The target is an HTH tetR-type domain-containing protein from Mycobacteriaceae.

Target sequence: MAPKPKSTRLSVEDWLEVGYTVLAEEGVRALKVERLCQQAGVTRGSFYWHFEDIDNYRAALVESWNKFLERDRQALSELDSLPPRQRLSAMMGTLVSPQYWMLERAMREWARLDPVAAENIRAADRHLLRTVTKAYRDYGFSPEDAKLRAELTFAAGIGLLHLTGSAEQAQSLAQRERFLDLMLTEAGVASDH

Starting minibinder: MPDDDDDDDDDDEDDREELLSRLAAIAKKVEPFYSSFGHNSFLARYFLNNFLNILFQLAIAAA

Predicted starting complex, target first:
């Protein structure tokens, strides 16, 4: 029988999980020792057992988030085995997922204040942009047209983080497919899709 | 039947079946990428669930 007393003292990993929950629900401005302890149901002493101060904790969150971004890039690279249209649909879906959207928005807000977070997101965005560009090229667009379409696709996805709420994500599948039809029309001028 | 359109129907079903099979293989291959961060990690499950939902949406679009 697992002892419940371990749950009274959180591990470093437990504290990071608390932080991501607060980030997703309330944003980066809520990352304060007192709020974190309230969320976790423990004392400030428990926090300082693991972290020197709030800046030390925030740095750990940013570092852990970057490790997940790296794994997410590995997972996204497995989509290369799909036909180009399906790759594009999947990559666009990444930016509008309700669960991913709330944490992604919080991390992009944090990146405005933290140079390390900013560089991590910039690197992830560059990789995604290259991947989307490749999908448009594989579909049949020239390098120049594929780059433009990928940039517009990415910009639209970022814009939707600010325009849509979580409840609206269920409706975006049909709109994603219509948007993708628009983005693919010129390559298929003489084709049947 | 107006003519022999059976090949077209079979080709569409084969393409759909191959896509669904590929999606299942991708899902199986991706899960270990996230499990390396611990089995109970909220963030690992957050990313994995998001990725699987994307694959599910592709499967729905293929249907």
């Amino acid at each position: 029988m697992a002892p419940k007393p371990k749950s009274t003292r959180l591990s470093v990993e437990d504290w990071l999980e608390v932080g991501y929950t607060v980030l997703a629900e309330e944003g980066v401005r809520a990352l304060k020792v007192e709020r974190l302890c309230q969320q976790a149901g423990v004392t400030r002493g428990s926090f300082y057992w693991h972290f020197e101060d709030i800046d030390n904790y925030r740095a750990a969150l940013v570092e852990s988030w970057n490790k997940f971004l790296e794994r997410d890039r590995q997972a996204l690279s497995e989509l290369d085995s799909l036909p180009p249209r399906q790759r594009l649909s999947a990559m666009m879906g990444t930016l509008v997922s309700p669960q991913y959207w709330m944490l992604e928005r919080a991390m992009r807000e944090w990146a405005r204040l933290d140079p390390v977070a900013a560089e991590n997101i910039r690197a992830a965005d560059r990789h995604l942009l290259r991947t989307v560009t490749k999908a448009y090229r594989d579909y049949g667009f020239s390098p120049e047209d594929a780059k433009l379409r990928a940039e517009l696709t990415f910009a639209a996805g970022i814009g939707l983080l600010h325009l849509t709420g979580s409840a609206e994500q269920a409706q975006s599948l049909a709109q994603r497919e219509r948007f993708l039809d628009l983005m693919l029309t010129e390559a298929g001028v003489a084709s049947d899709h | 039947m107006p003519d022999d359109d059976d090949d077209d129907d079979d080709d569409d079903e084969d393409d759909r079946e191959e896509l669904l099979s590929r999606l299942a293989a991708i899902a199986k291959k991706v899960e270990p990428f996230y499990s390396s961060f611990g089995h109970n990690s909220f963030l690992a499950r957050y990313f994995l669930n998001n990725f699987l939902n994307i694959l599910f949406q592709l499967a729905i679009a293929a249907a």

Nothing here is measured in a lab: every structure and every outcome is a computed prediction.

Problem: Would a variant with Arg22→Ala in the binder's first helix and Phe47→Arg in its second be a stronger or a weaker candidate for binding?

Solution: Much stronger, the prediction says. Phe47 lies against the target's Trp65, Phe68, Asp72 and Tyr100. Arginine still meets Phe68, but adds a salt bridge to Asp72 and a hydrogen bond to the target's Thr94 backbone. Ala22 largely withdraws from the target's Ser81 and Leu82. Pairing the acid plausibly helps, though neither swap is tested alone. This variant becomes the incumbent, the best design so far.

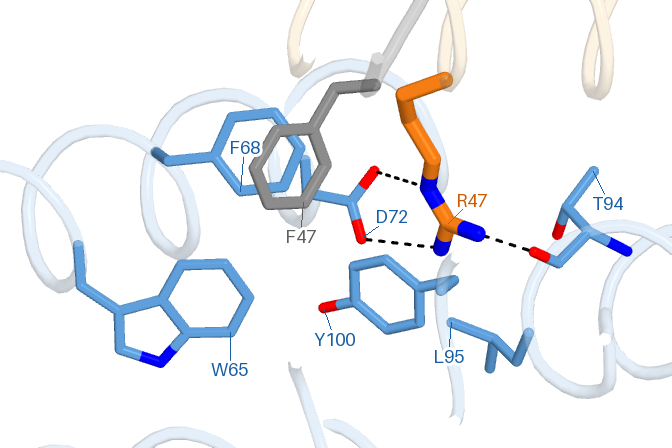
Phe47→Arg, old side chain gray and new orange, with the target's Phe68, Asp72 and Thr94 in blue. The close-ups each come from a single predicted structure, whose polar contacts are dashed; a bond that most other predictions lack is treated as absent in the text.

Problem: Which better describes the variant with Phe33→Lys and Phe37→Met, both in the first helix: a stronger predicted binder than the incumbent, or a weaker one?

Solution: Neither; it is modelled as about equivalent. Lys33 keeps the ring's neighbours and forms a salt bridge with the target's Glu78. Met37 holds the target's Phe68 and Arg71 but loses Lys67. Gain and loss may cancel, and the incumbent stays.

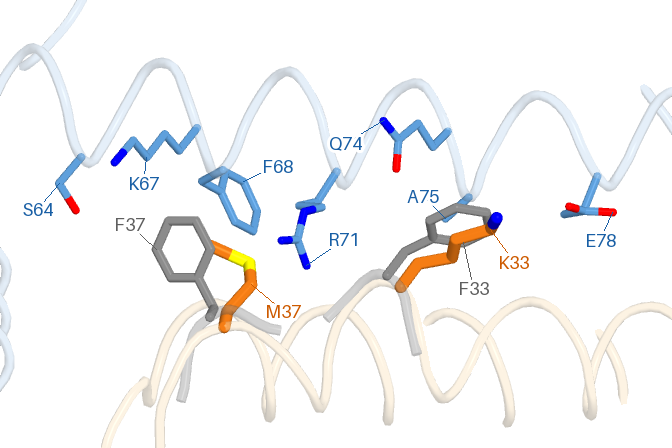
Phe33→Lys and Phe37→Met beside the target's Lys67, Phe68, Arg71 and Glu78.

Problem: Does Ala22→Met with Arg47→Ile raise, lower or preserve predicted binding?

Solution: It lowers it sharply. Met22 reaches the target's Leu82. Ile47 touches the target's Phe68 and Tyr100 but cannot make arginine's bonds to Asp72 and Thr94, probably the greater cost.

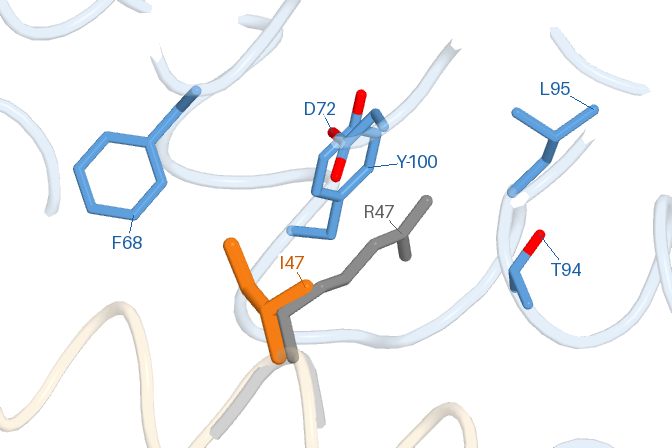
Arg47→Ile among the target's Phe68, Asp72, Thr94 and Tyr100.

Problem: Would Ile26→Val with Phe33→Ile, both in the first helix, make a stronger or a weaker candidate?

Solution: A stronger one, by prediction. Val26 keeps the target's Glu78 and Leu82 while releasing Leu79. Ile33 keeps the target's Gln74 and Ala75 and trades Glu78 for Arg71. Smaller hydrophobic side chains may let the helix seat better. Both swaps enter the incumbent.

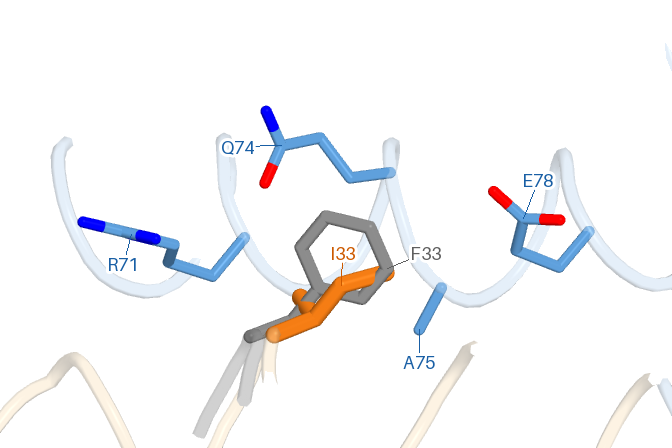
Phe33→Ile against the target's Arg71, Gln74, Ala75 and Glu78.

Problem: With Val26→Ile and Tyr34→His in the first helix, is the predicted binder stronger or weaker than the incumbent?

Solution: Far weaker, as computed. Ile26 regains the target's Leu79. His34 keeps tyrosine's hydrogen bond to the target's Asp72 but no longer nestles against that residue or Phe68. Since earlier incumbents carry Ile26, suspicion falls on the smaller, more polar ring.

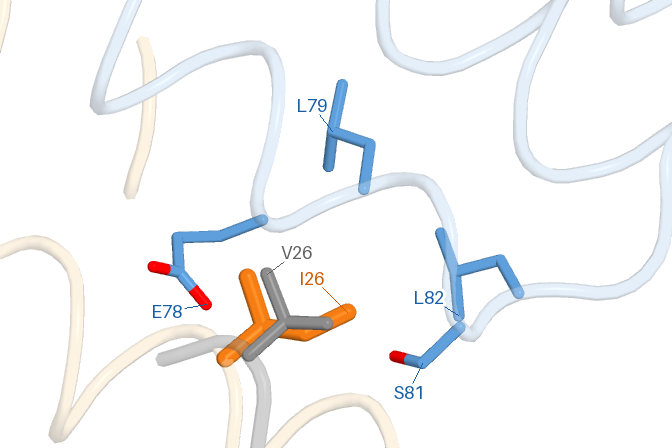
Val26→Ile near the target's Glu78, Leu79 and Leu82.

Problem: Do the first-helix swaps Lys29→His and Ile33→His raise, lower or preserve predicted binding?

Solution: They lower it. His29 touches the target's Glu78, as lysine does. His33 hydrogen-bonds to that acid but leaves Arg71, and the binder's Val30 loses the target's Ala75. The new bond apparently cannot repay the looser fit.

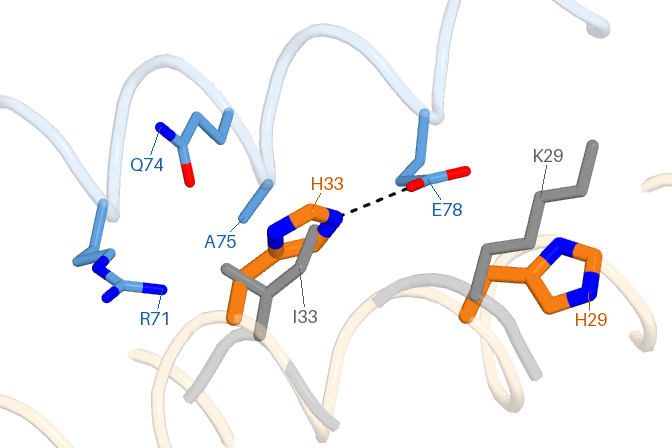
Ile33→His and Lys29→His facing the target's Arg71, Ala75 and Glu78.

Problem: Would Leu43→Trp with Arg47→Leu, both in the second helix, give a stronger or a weaker candidate?

Solution: Weaker, the model suggests. Trp43 gains the target's Ala24 and Gln99 but loses Trp65 and Tyr100. Leu47 forfeits the bonds to the target's Asp72 and Thr94. Again, removing arginine accompanies a decline, though tryptophan's bulk may contribute.

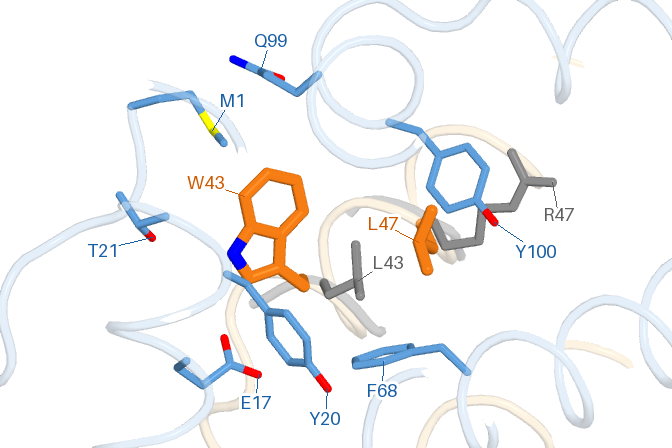
Leu43→Trp and Arg47→Leu near the target's Tyr20, Phe68, Gln99 and Tyr100.

Problem: Is a variant with Asn40→His, in the loop between the helices, and Leu43→Val a stronger or a weaker predicted binder?

Solution: Neither; it comes out about level. His40, like asparagine, only grazes the target. Val43 loses the target's Trp65 and Tyr100 but retains Tyr20, Phe68 and Leu103, which may suffice. The incumbent stands.

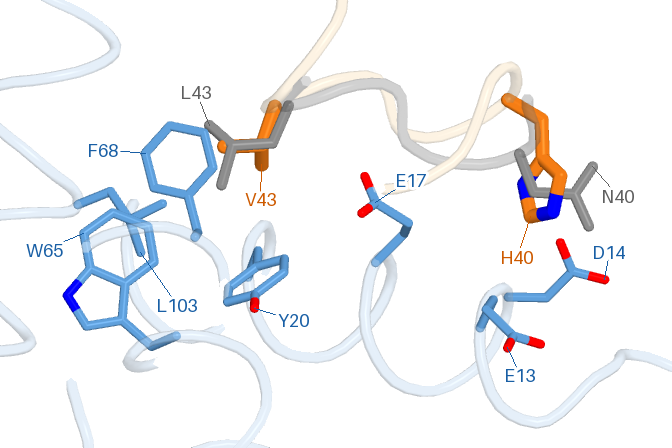
Leu43→Val and Asn40→His with the target's Asp14, Tyr20, Phe68 and Leu103.

Problem: Does Leu23→Phe in the first helix, with Asn40→Val, raise, lower or preserve predicted binding?

Solution: It lowers it. Phe23 adds the target's Gln86 to leucine's contact with Leu82, and Val40 finds the target's Tyr20. However, the binder's Ser41 and Phe42 lose their hydrogen bonds to the target's Glu17, so a displaced loop may outweigh the extra contact.

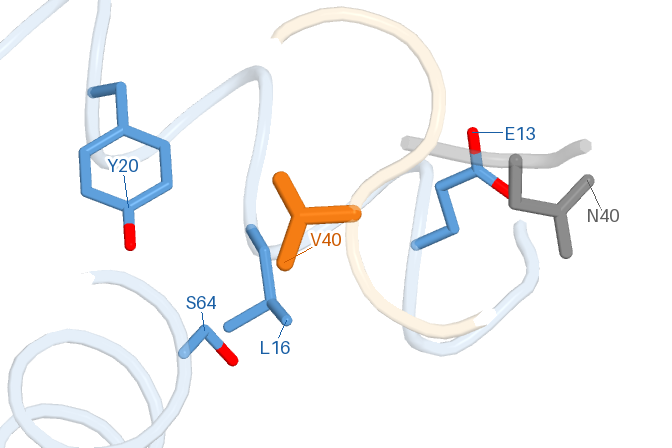
Asn40→Val near the target's Glu13, Leu16 and Tyr20, with the old binder overlaid on the new pose.

Problem: Would Ala44→Ile and Phe51→Leu, in the second helix, make a stronger or a weaker candidate?

Solution: Weaker, in the prediction. Ile44 meets the target's Phe68 more fully than alanine does. Phe51 spans the target's Ala75, Leu76, Leu79 and Thr94, whereas leucine only brushes the last two, probably underfilling this mostly hydrophobic patch.

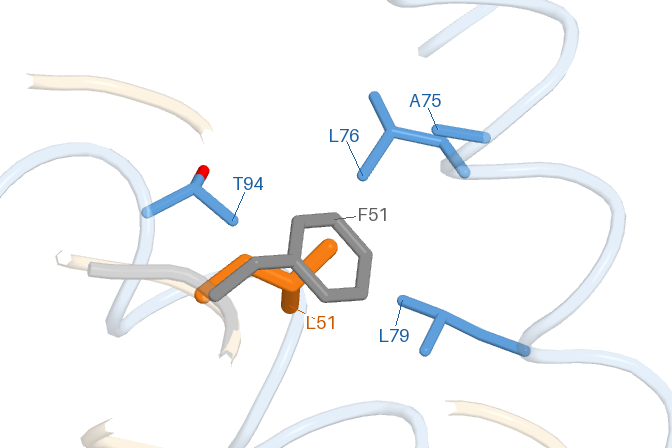
Phe51→Leu at the target's Ala75, Leu76, Leu79 and Thr94.

Problem: Which describes the variant with Ser41→Ala in the loop and Phe51→Ile: stronger than the incumbent in predicted binding, or weaker?

Solution: It is computed to be weaker. Ala41 lacks the hydroxyl that bonds to the target's Glu17, and Ile51 retains only Thr94 of the ring's partners. Either loss could account for it.

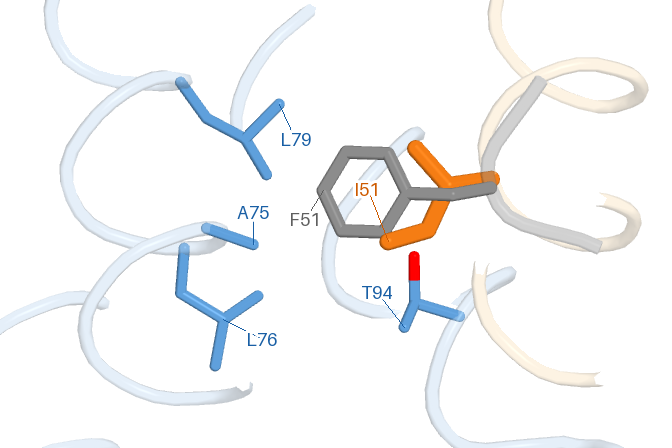
Phe51→Ile beside the target's Ala75, Leu76, Leu79 and Thr94.

Problem: Does Leu19→Arg with Ala22→Val, early in the first helix, raise, lower or preserve predicted binding?

Solution: It lowers it greatly. Leu19 rests on the target's Pro83 and Gln86, while arginine scarcely reaches Gln86. Val22 stays as marginal as alanine. Losing a hydrophobic contact may matter, but these small changes do not fully explain so large a fall.

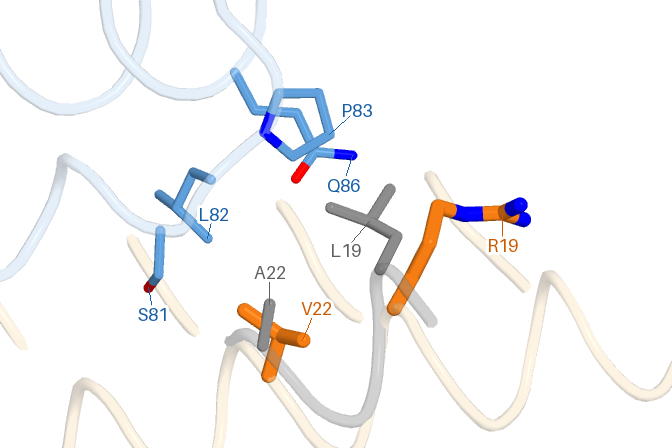
Leu19→Arg and Ala22→Val near the target's Ser81, Leu82, Pro83 and Gln86.

Problem: Would Ser41→Asp with Leu43→Phe be a stronger or a weaker candidate?

Solution: Weaker, it is predicted. Phe43 keeps all of leucine's partners. Asp41 loses the hydrogen bond to the target's Glu17 and puts like charges near each other, making it the likelier cause.

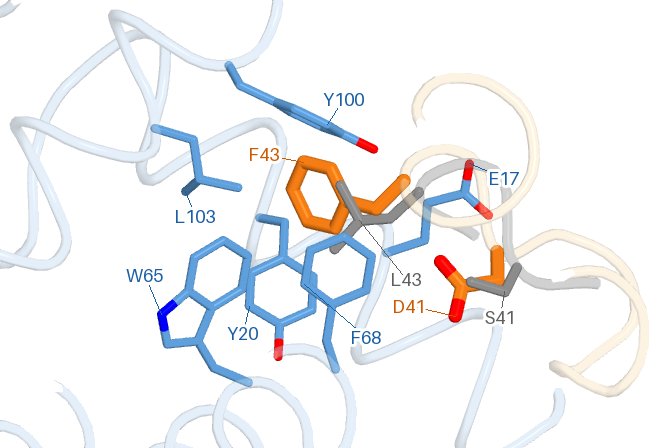
Leu43→Phe and Ser41→Asp with the target's Glu17, Tyr20, Trp65 and Phe68.

Problem: Do Ile33→Leu and Ser41→Arg give a stronger predicted binder than the incumbent, or a weaker one?

Solution: A weaker one, as modelled. Leu33 stops leaning on the target's Arg71, though a backbone hydrogen bond to it appears. Arg41 forms a salt bridge with the target's Glu13 and backbone bonds involving Glu13 and Glu17, replacing serine's side-chain bond. Every serine replacement accompanies a decline, hinting that its small hydroxyl suits the loop.

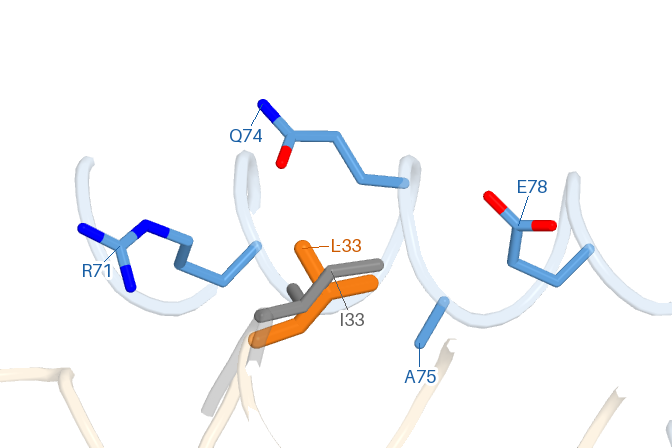
Ile33→Leu against the target's Arg71, Gln74 and Ala75.

Problem: Does Tyr34→Phe, with Ile54→Val in the second helix, raise, lower or preserve predicted binding?

Solution: It raises it. Phe34 gives up the hydrogen bond to the target's Asp72, yet keeps Phe68, Asp72 and Ala75 as neighbours and adds Arg71. Val54 adds the target's Thr94 to Ala90 and Gly93, and the binder's Gln57 gains the target's Gln171 and Leu173. Taken with the histidine variant, this suggests that position 34 needs the ring's fit more than the bond, although credit cannot be divided. Both swaps carry forward.

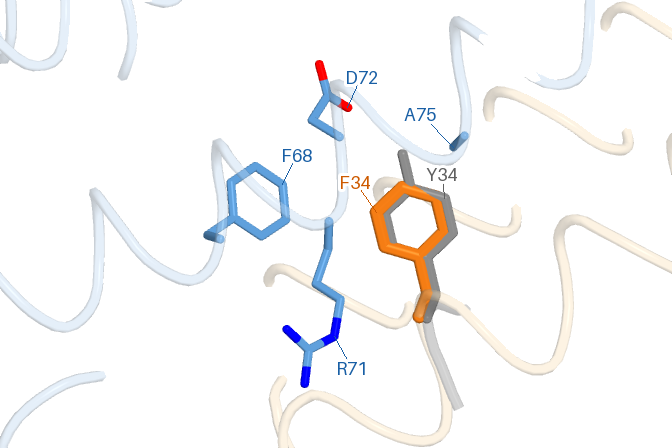
Tyr34→Phe among the target's Phe68, Arg71, Asp72 and Ala75.

Problem: Would Tyr46→Pro and Phe51→Tyr, in the second helix, make a stronger or a weaker candidate?

Solution: Neither; the prediction is roughly unchanged. Pro46 abandons tyrosine's contact with the target's Gln99. Tyr51 loses the target's Leu79 but keeps the rest of the patch and hydrogen-bonds to Asp72. A ring seems to serve here, though the swaps may offset each other. The incumbent remains.

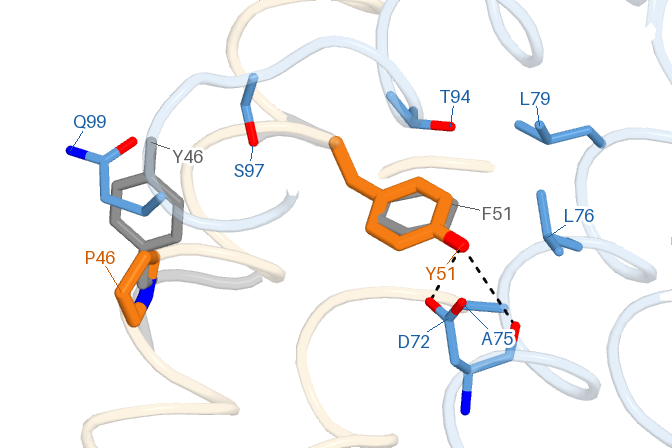
Phe51→Tyr and Tyr46→Pro near the target's Asp72, Leu76, Thr94 and Gln99.

Problem: Is the variant with Asp3→Ser, in the binder's acidic tail, and Leu43→Val a stronger or a weaker predicted binder?

Solution: Neither; it is computed to be about equal. Position 3 has no lasting target contact either way. Val43 again releases the target's Trp65, while the binder's Phe42 picks up the target's Tyr20 and Thr21, perhaps compensating. Neither swap is kept.

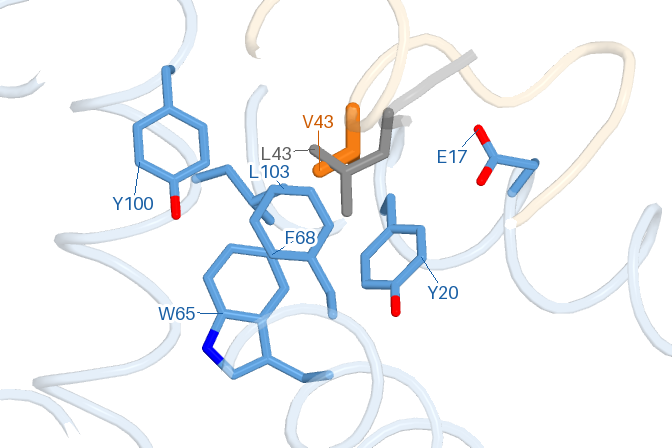
Leu43→Val beside the target's Tyr20, Trp65, Phe68 and Leu103.

The best design carries Arg22→Ala, Ile26→Val, Phe33→Ile, Tyr34→Phe, Phe47→Arg and Ile54→Val. Its interface is confidently modelled, and its predicted binding is far better than the start's.

Final sequence: MPDDDDDDDDDDEDDREELLSALAAVAKKVEPIFSSFGHNSFLARYRLNNFLNVLFQLAIAAA

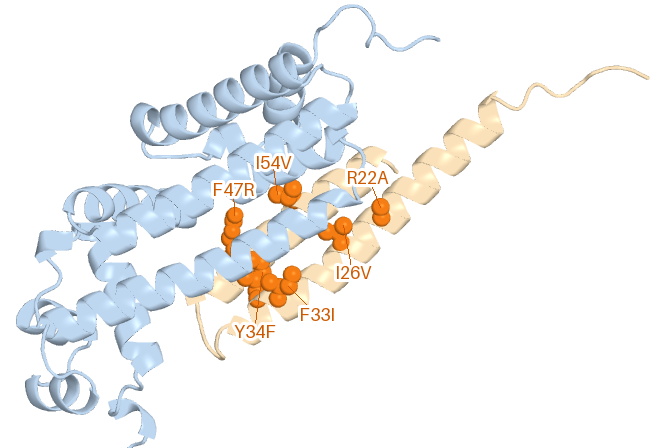
The final complex, target pale blue and binder pale orange, with side chains that differ from the start as orange spheres.

What does this target want? Since swaps come in pairs, each preference is an inference. The predictions favor a binder with arginine at 47, pairing with the target's Asp72 and bonding to the Thr94 backbone. Around it they favor phenylalanine at 34, against the target's Phe68 and Arg71, and an aromatic ring at 51, over Ala75 and Leu76. Compact hydrophobic residues suit binder positions 26, 33 and 54, and leucine or valine suits 43. Toward the edges, they favor keeping the binder's Leu19 and Ala22, and its Ser41 for the bond to the target's Glu17. They disfavor a purely hydrophobic residue at 47, histidine at 34, aliphatic replacements at 51, arginine at 19, and loop changes that disturb the hold on Glu17.